The site posed a mixed chemical problem: a largely helical surface on which methionines and other nonpolar side chains, costly to leave exposed, lay beside carboxylates, costly to bury without a partner. It belonged to an RNA polymerase sigma factor 70 region 4 type 2 domain-containing protein from Weissella, and the binder was a nanobody. All structures, and all judgments of whether binding rose, fell or held, were computed rather than measured.

Target sequence: MVSTALSIDDKVTVKRVRAFFTDDLPKLQLLAHVRLSSVSLDALPAHHSNENTAMDKMTRQVQAQMYIEDMVEALSVLPDIERKVIVLKYIQGLQWFAVSDRLHLSVRRLQEIMQKALNDFGLAYDETLRLLDAAD

Starting nanobody: QVQLQESGGGLVQPGGSLRLSCAASGSISTFDFMGWYRQPPGKQREWVATILSGGRTRYADSVKGRFAISRDNAKNTVYLQMNDLKPEDTAVYYCNAQTKKRNSWGQGTQVTVSS

Modelled complex:
């Protein structure tokens, strides 16, 4: 039997995915030297260093870039409306009022869509979330 | 600390192929990322390819479609198949293995693409 309502596991997934967008993604953007909050998803110029940096910095930047690329790929497989709501709210940082105005949907409906969108994103981004959460 | 040993480098003509190997002294399944970087003459080390613990692969744009990374967990070895080699691919190639806390590098193997 396939449930259309969120399960307990789905509620945990939604919470983790929300934390990814609010907490993890800003850190990944800094490490990868990119800014995703502009009008389009343009990458900022790479951070320049005039001194030798540890290979650890280079590998951490590559890792962060891969996590962001995985995020873009996971967003691309979502239904169009789900992707748009995540991007406008969490990537572009719009208030719900502005998202509602742009998408012509009520805030209540957008919040319902967001819950499903976060769950669907969590399924598409599961491997990367596990890597982000792995303990050493 | 896992030790990494590259092999398979050498001299090859443009259009040729080489396969690099990276043998690890311990289980490679515990690393989040394994991959290859290269340092062309007079340039900084640059990323080439990565294989994630789940088997997904990522490539730098300059090598997509020509290089393929793979792994054999039973042999604790990661491979880089390099096809259609170009003079621009001339570099020392380094194997890398990472977790959140650990970052291990091999000593490098020279690849020279020259007519």
């Amino acid at each position: 039997m396939v449930s259309t309502a969120l399960s307990i596991d789905d509620k945990v997934t939604v919470k983790r995915v929300r934390a990814f967008f609010t907490d993890d993604l800003p850190k990944l953007q800094l490490l990868a030297h990119v800014r995703l909050s502009s009008v389009s998803l343009d990458a900022l110029p790479a951070h320049h260093s005039n001194e030798n940096t540890a290979m650890d910095k280079m590998t951490r930047q590559v890792q962060a870039q891969m996590y962001i690329e995985d995020m873009v790929e996971a967003l691309s497989v979502l239904p169009d409306i789900e992707r748009k709501v995540i991007v406008l709210k969490y990537i572009q940082g719009l208030q719900w009022f502005a998202v509602s105005d742009r998408l012509h949907l009520s805030v209540r409906r957008l919040q319902e869509i967001m819950q499903k969108a976060l769950n669907d994103f969590g399924l598409a981004y599961d491997e990367t979330l596990r890597l982000l959460d792995a303990a050493d | 600390q896992v030790q990494l040993q590259e092999s398979g480098g050498g001299l090859v003509q443009p259009g040729g192929s080489l396969r690099l190997s990276c043998a690890a002294s311990g289980s490679i399944s515990t690393f989040d990322f394994m991959g290859w970087y290269r340092q062309p003459p007079g340039k900084q080390r640059e990323w080439v390819a990565t294989i994630l613990s789940g088997g997904r692969t990522r490539y730098a744009d300059s090598v997509k479609g020509r290089f393929a990374i793979s792994r054999d967990n039973a042999k604790n070895t990661v491979y880089l198949q390099m096809n259609d080699l170009k003079p621009e691919d001339t570099a020392v190639y380094y194997c890398n293995a990472q977790t959140k806390k650990r970052n291990s590098w091999g000593q490098g193997t020279q690849v020279t693409v020259s007519s």

Numbering was sequential along each chain, not by an antibody scheme. All substitutions were in the binder, whose starting sequence was the first running best.

## Variant 1

Glycine 54 to phenylalanine and arginine 56 to asparagine in CDR2 accompanied threonine 99 to proline in CDR3. The Gly54 backbone had hydrogen-bonded to target Glu127, Arg56 had bound target Asp70, Glu127 and Thr128, and Thr99 had hydrogen-bonded to target Asp136.

So altered, the binder was predicted to bind far less readily, and was set aside. No reliable complex emerged. Loss of the arginine's salt bridges may have contributed, as may new backbone constraints in both loops.

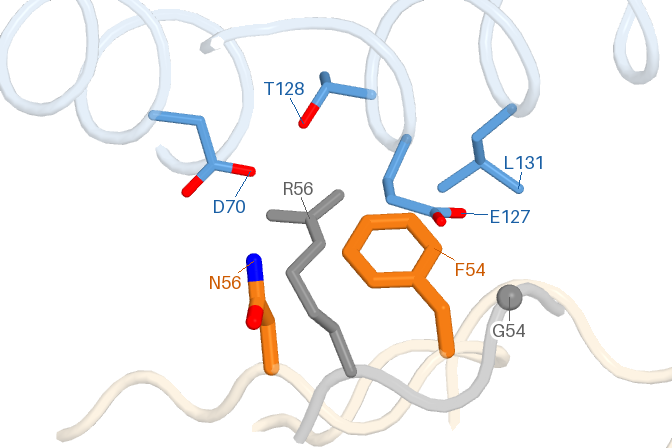
Arginine 56 to asparagine and glycine 54 to phenylalanine near target Asp70, Glu127 and Thr128, with old side chains gray, new ones orange and target residues blue. Dashes in these pictures mark polar contacts in a single prediction; the discussion ignores those that don't recur across predictions.

## Variant 2

The substitutions were aspartate 32 to asparagine (CDR1), leucine 52 to threonine and arginine 58 to tyrosine (both CDR2). Asp32 had lain near the like-charged target Asp136, and Leu52 had grazed target Met66, Asp70 and Leu131. Arg58 had rested on target Met66 and formed salt bridges with Asp70 and Glu73.

With these made, binding was expected to be better, and the variant became the running best. Tyr58 packed against target Met66 and Asp70, hydrogen-bonding to the latter, and Thr52 settled on target Leu131. Binder Arg56 took up target Glu73 while releasing Glu127 and Thr128. Better packing and relief of repulsion at position 32 were both plausible causes.

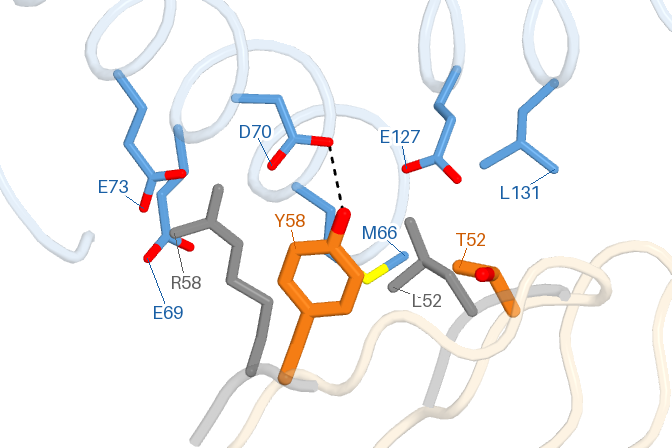
Arginine 58 to tyrosine and leucine 52 to threonine, with target Met66, Asp70, Glu73 and Leu131.

## Variant 3

Threonine 30 to serine and methionine 34 to leucine altered two CDR1 residues without persistent target contacts.

Under these substitutions, predicted affinity held about steady, and neither was kept. The new side chains also stayed clear of the target, probably explaining the tolerance.

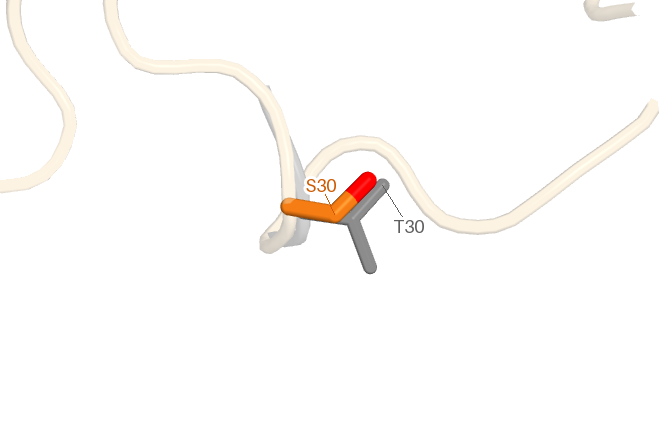
Threonine 30 to serine, with no target residue near enough to draw.

## Variant 4

CDR2 received threonine 50 to isoleucine, arginine 56 to leucine and tyrosine 58 to arginine. Thr50 and Tyr58 had both lain against target Met66, Tyr58 had also bound Asp70, and Arg56 had paired with target Asp70 and Glu73.

The modelled grip loosened, and the running best stood. Ile50 and Leu56 made only glancing contacts, although Arg58 retained target Met66 and formed salt bridges with Glu69, Asp70 and Glu73. Those ion pairs apparently could not offset the other losses.

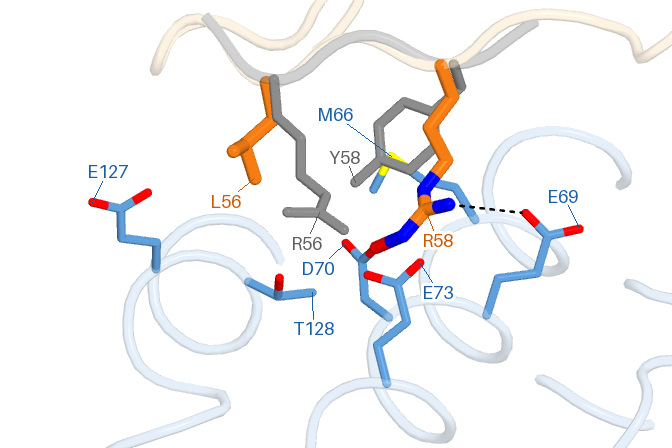
Tyrosine 58 to arginine and arginine 56 to leucine, with target Met66, Glu69, Asp70 and Glu73.

## Variant 5

Phenylalanine 33 to asparagine (CDR1) was paired with serine 53 to lysine (CDR2). Phe33 had packed against target Gln63, Met66 and Tyr67, whereas Ser53 had only brushed Leu131.

On balance, the pair was computed to be roughly neutral, and was not retained. Asn33 kept little of the ring's contact, but Lys53 lay against target Leu131. Its long aliphatic stem may have compensated, or the ring may have mattered little in this background.

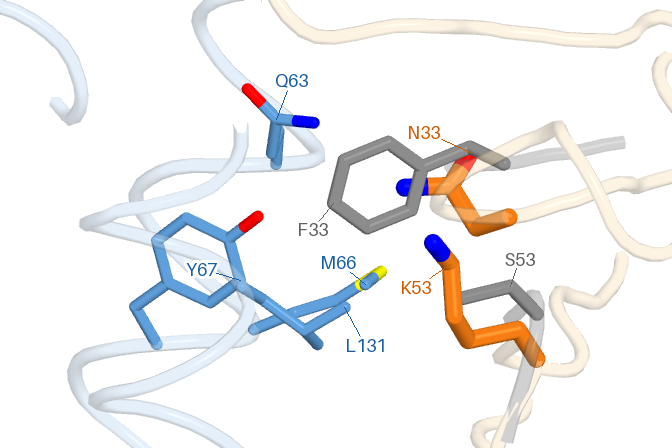
Phenylalanine 33 to asparagine and serine 53 to lysine, with target Gln63, Met66, Tyr67 and Leu131.

## Variant 6

Threonine 99 to isoleucine and arginine 102 to histidine both fell in CDR3. Thr99 had by now only skimmed target Asp136, and Arg102 had no lasting contact.

The resulting binder was predicted to bind much as before, leaving the running best unchanged. Neither new residue engaged the target, suggesting that these positions were peripheral.

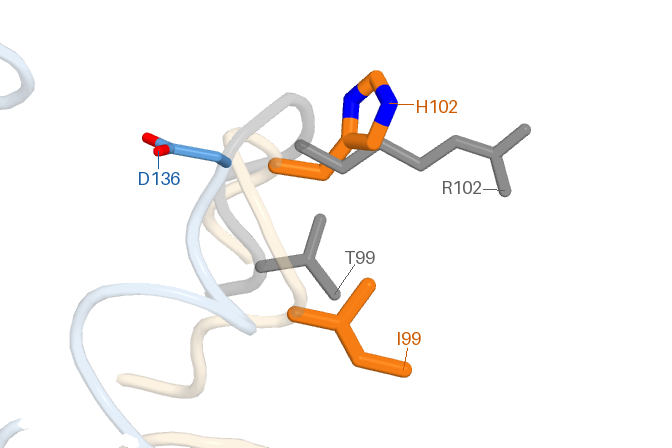
Threonine 99 to isoleucine and arginine 102 to histidine, with target Asp136.

## Variant 7

Methionine 34 to leucine returned, alongside glutamine 98 to isoleucine and arginine 102 to glutamate in CDR3. Only Gln98 had engaged the target, packing on Thr59 and hydrogen-bonding to Thr59 and Gln63.

With all three present, binding was expected to improve, and this became the running best. Ile98 kept the packing without the hydrogen bonds, while Leu34 and Glu102 made no stable contact. Binder Phe33 now reached target Leu131, and framework Arg45 regained target Met58. A small repositioning may have helped, but no single substitution could be credited.

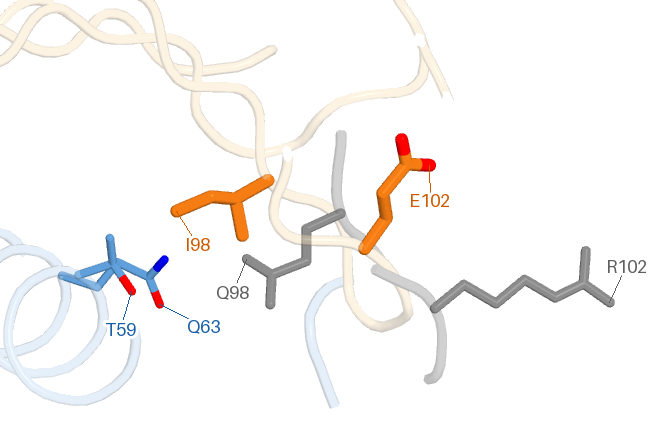
Glutamine 98 to isoleucine and arginine 102 to glutamate, with target Thr59 and Gln63.

## Variant 8

Isoleucine 98 to threonine was combined with threonine 99 to asparagine. Ile98 had rested on target Thr59, and Thr99 had lacked a steady partner.

The predicted grip tightened, and both substitutions were carried forward. Thr98 preserved the packing and hydrogen-bonded to target Gln63, while binder Asn32 came to lie against target Ala135. Asn99 made no steady contact, though it could have influenced the loop's shape, so the gain could not be assigned to the new hydrogen bond.

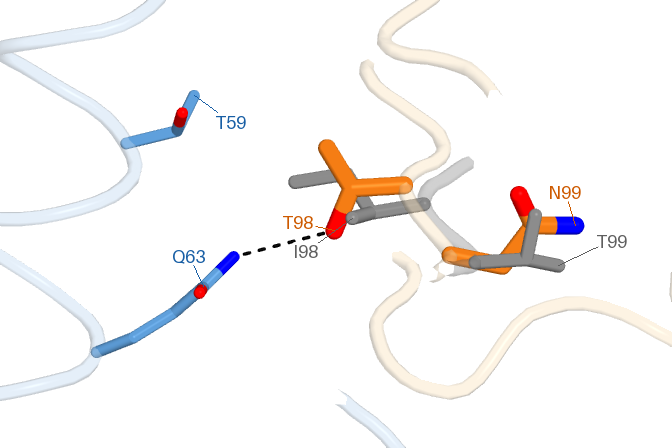
Isoleucine 98 to threonine and threonine 99 to asparagine, with target Thr59 and Gln63.

## Variant 9

This variant carried phenylalanine 33 to glutamine, glycine 54 to asparagine and tyrosine 58 to arginine. Phe33 had spanned target Gln63, Met66, Tyr67, Leu131 and Ala135, Gly54 had grazed Glu127, and Tyr58 had covered Met66 and Asp70.

Together they amounted to a large predicted loss, and were discarded. Gln33 retained only target Gln63, Asn54 made marginal contacts, and binder Thr98 disengaged. Arg58 kept target Met66 and paired with Glu69 and Asp70, but added salt bridges seemingly could not replace the lost aromatic packing.

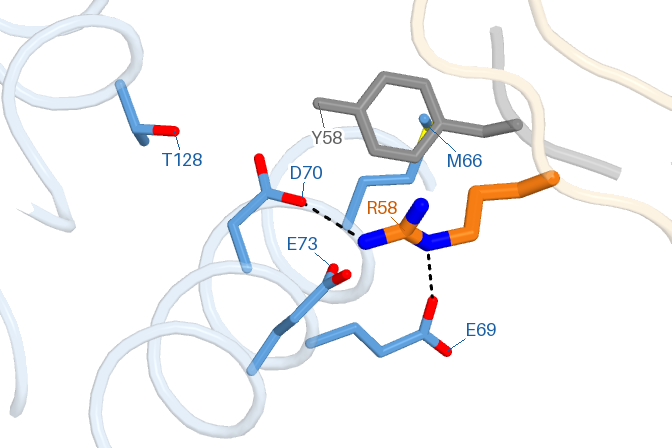
Tyrosine 58 to arginine, with target Met66, Glu69, Asp70 and Glu73.

## Variant 10

The substitutions were asparagine 32 to glycine, phenylalanine 33 to leucine and arginine 56 to lysine. Asn32 had touched target Ala135, and Phe33 the patch from Gln63 to Ala135. Arg56 had paired with target Asp70 and Glu73 and again contacted Glu127 and Thr128.

This binder was predicted to bind less readily, and was dropped. Gly32 hardly met the target, Leu33 reached only target Gln63 and Met66, and Lys56 kept just the two salt bridges. Binder Glu46 also approached the like-charged target Glu51. Preserving hydrophobicity and charge was apparently insufficient when the side chains covered less surface.

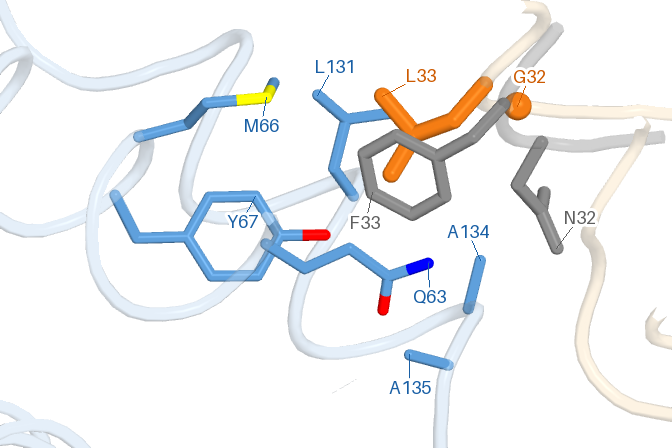
Phenylalanine 33 to leucine and asparagine 32 to glycine, with target Gln63, Met66, Tyr67, Leu131 and Ala135.

## Variant 11

Phenylalanine 33 to tyrosine was joined by asparagine 103 to serine in CDR3. Phe33 had occupied its patch around target Met66, and Asn103 had hydrogen-bonded to target Asp56 and Thr59.

With both made, binding was expected to be far poorer, and the running best stood. Tyr33 kept most of the packing and hydrogen-bonded to target Tyr67, but Ser103 scarcely reached target Asp56, and binder Thr98 lost its contacts. The shorter serine probably loosened CDR3, although a penalty from the tyrosine hydroxyl could not be excluded.

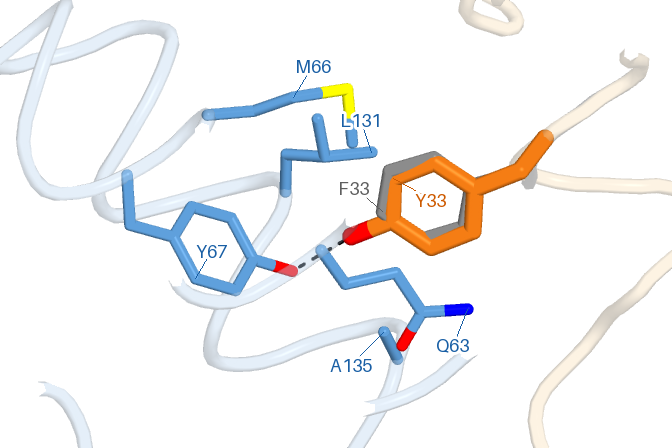
Phenylalanine 33 to tyrosine, with target Gln63, Met66, Tyr67, Leu131 and Ala135.

## Variant 12

Threonine 30 to serine was paired with threonine 98 to valine. Thr30 had no steady partner, while Thr98 had packed on target Thr59 and hydrogen-bonded to Gln63.

Under this pair, computed affinity was about level, and the threonines were kept. Ser30 stayed off the interface, and Val98, similar in shape to threonine, retained only the packing. The hydrogen bond therefore appeared dispensable.

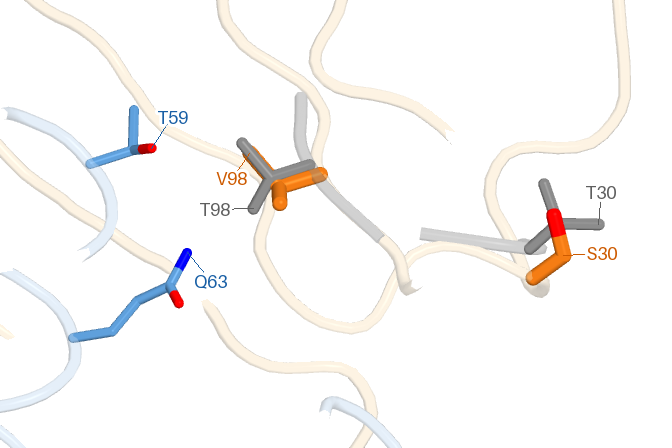
Threonine 98 to valine and threonine 30 to serine, with target Thr59 and Gln63.

## Variant 13

Phenylalanine 33 to valine and tyrosine 58 to glutamate accompanied threonine 98 to valine. Both rings had contacted target Met66, Tyr58 had also bound Asp70, and Thr98 had engaged target Thr59 and Gln63.

The modelled grip loosened sharply, and the variant was rejected. It could not be placed reliably on the target. Since Val98 had been tolerated, the likelier causes were the missing rings and a new carboxylate facing target Asp70.

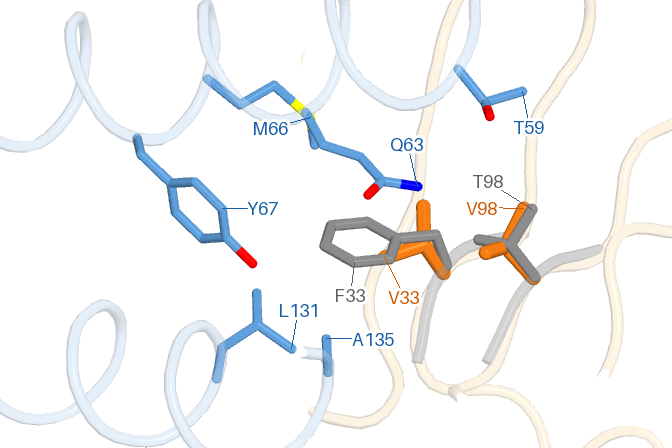
Phenylalanine 33 to valine and threonine 98 to valine, laid onto the earlier design's pose, with target Thr59, Gln63, Met66 and Tyr67.

## Variant 14

Asparagine 32 to arginine, phenylalanine 33 to leucine and tyrosine 58 to asparagine were made together. The old residues had contacted, respectively, target Ala135, the patch around Met66 and Leu131, and Met66 with Asp70.

The combination was judged a large loss for predicted binding, and was not kept. No dependable binding arrangement was found. Removing both rings from around target Met66 was again a plausible cause, with the arginine's part unknown.

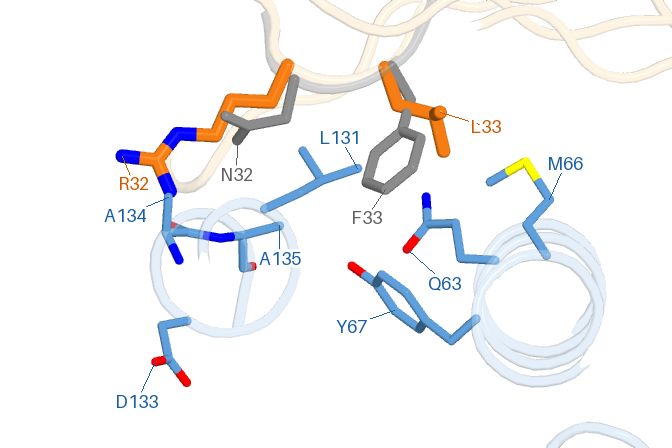
Phenylalanine 33 to leucine and asparagine 32 to arginine, laid onto the earlier design's pose, with target Met66, Tyr67, Leu131 and Ala135.

## Variant 15

Threonine 52 to isoleucine and glycine 54 to proline were combined with asparagine 96 to lysine in CDR3. Thr52 had rested on target Leu131, while Gly54 and Asn96 had only brushed target Glu127 and Thr59, respectively.

Thus modified, the binder was predicted to bind far less readily, and was discarded. Without a credible complex, no contacts could explain the result. Proline may have distorted the CDR2 turn, or the larger side chains may have crowded the interface.

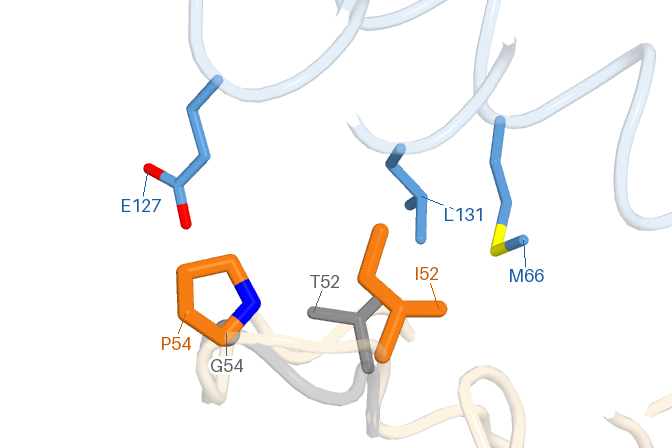
Threonine 52 to isoleucine and glycine 54 to proline, laid onto the earlier design's pose, with target Met66, Glu127 and Leu131.

## The overall best design

Variant 8 was the overall best, predicted to bind far better than the start, with moderate confidence in its interface. It had acquired Asn32, Leu34, Thr52, Tyr58, Thr98, Asn99 and Glu102.

Final sequence: QVQLQESGGGLVQPGGSLRLSCAASGSISTFNFLGWYRQPPGKQREWVATITSGGRTYYADSVKGRFAISRDNAKNTVYLQMNDLKPEDTAVYYCNATNKKENSWGQGTQVTVSS

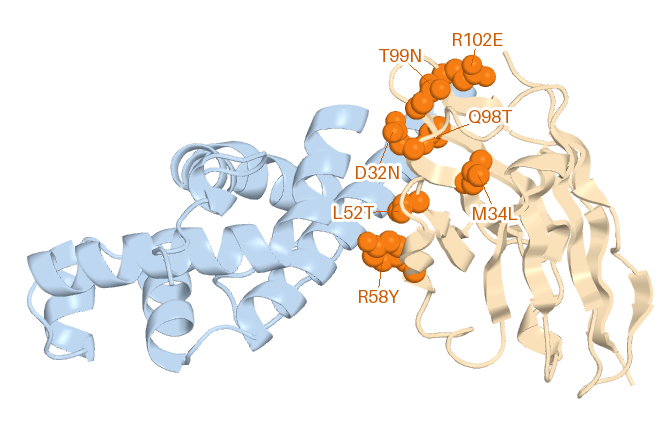
The final complex, with the target pale blue, the binder pale orange and side chains differing from the start as orange spheres.

The predictions favored aromatic rings around target Met66: binder Phe33, extending to Tyr67, Leu131 and Ala135, and binder Tyr58, which also hydrogen-bonded to Asp70. Replacing Phe33 was tolerated only once, in an earlier background and alongside Lys53. They favored Arg56 against target Asp70 and Glu73, neutral Asn32 near the target's acidic end, and compact Thr52 on Leu131. Near target Thr59, they favored threonine or valine at binder position 98 and the hydrogen-bonding amide of Asn103. Framework Tyr37, Arg45, Trp47 and Trp105, never varied, covered target Met55, Met58, Thr59 and Val62.

Binder positions 30, 34, 99 and 102 made no steady contact in the best design and accepted several changes. The predictions disfavored variants that replaced Gly54, shortened Arg56 or Asn103, or exchanged Tyr58 for a charged or small polar residue, although each of these was tested only alongside other substitutions.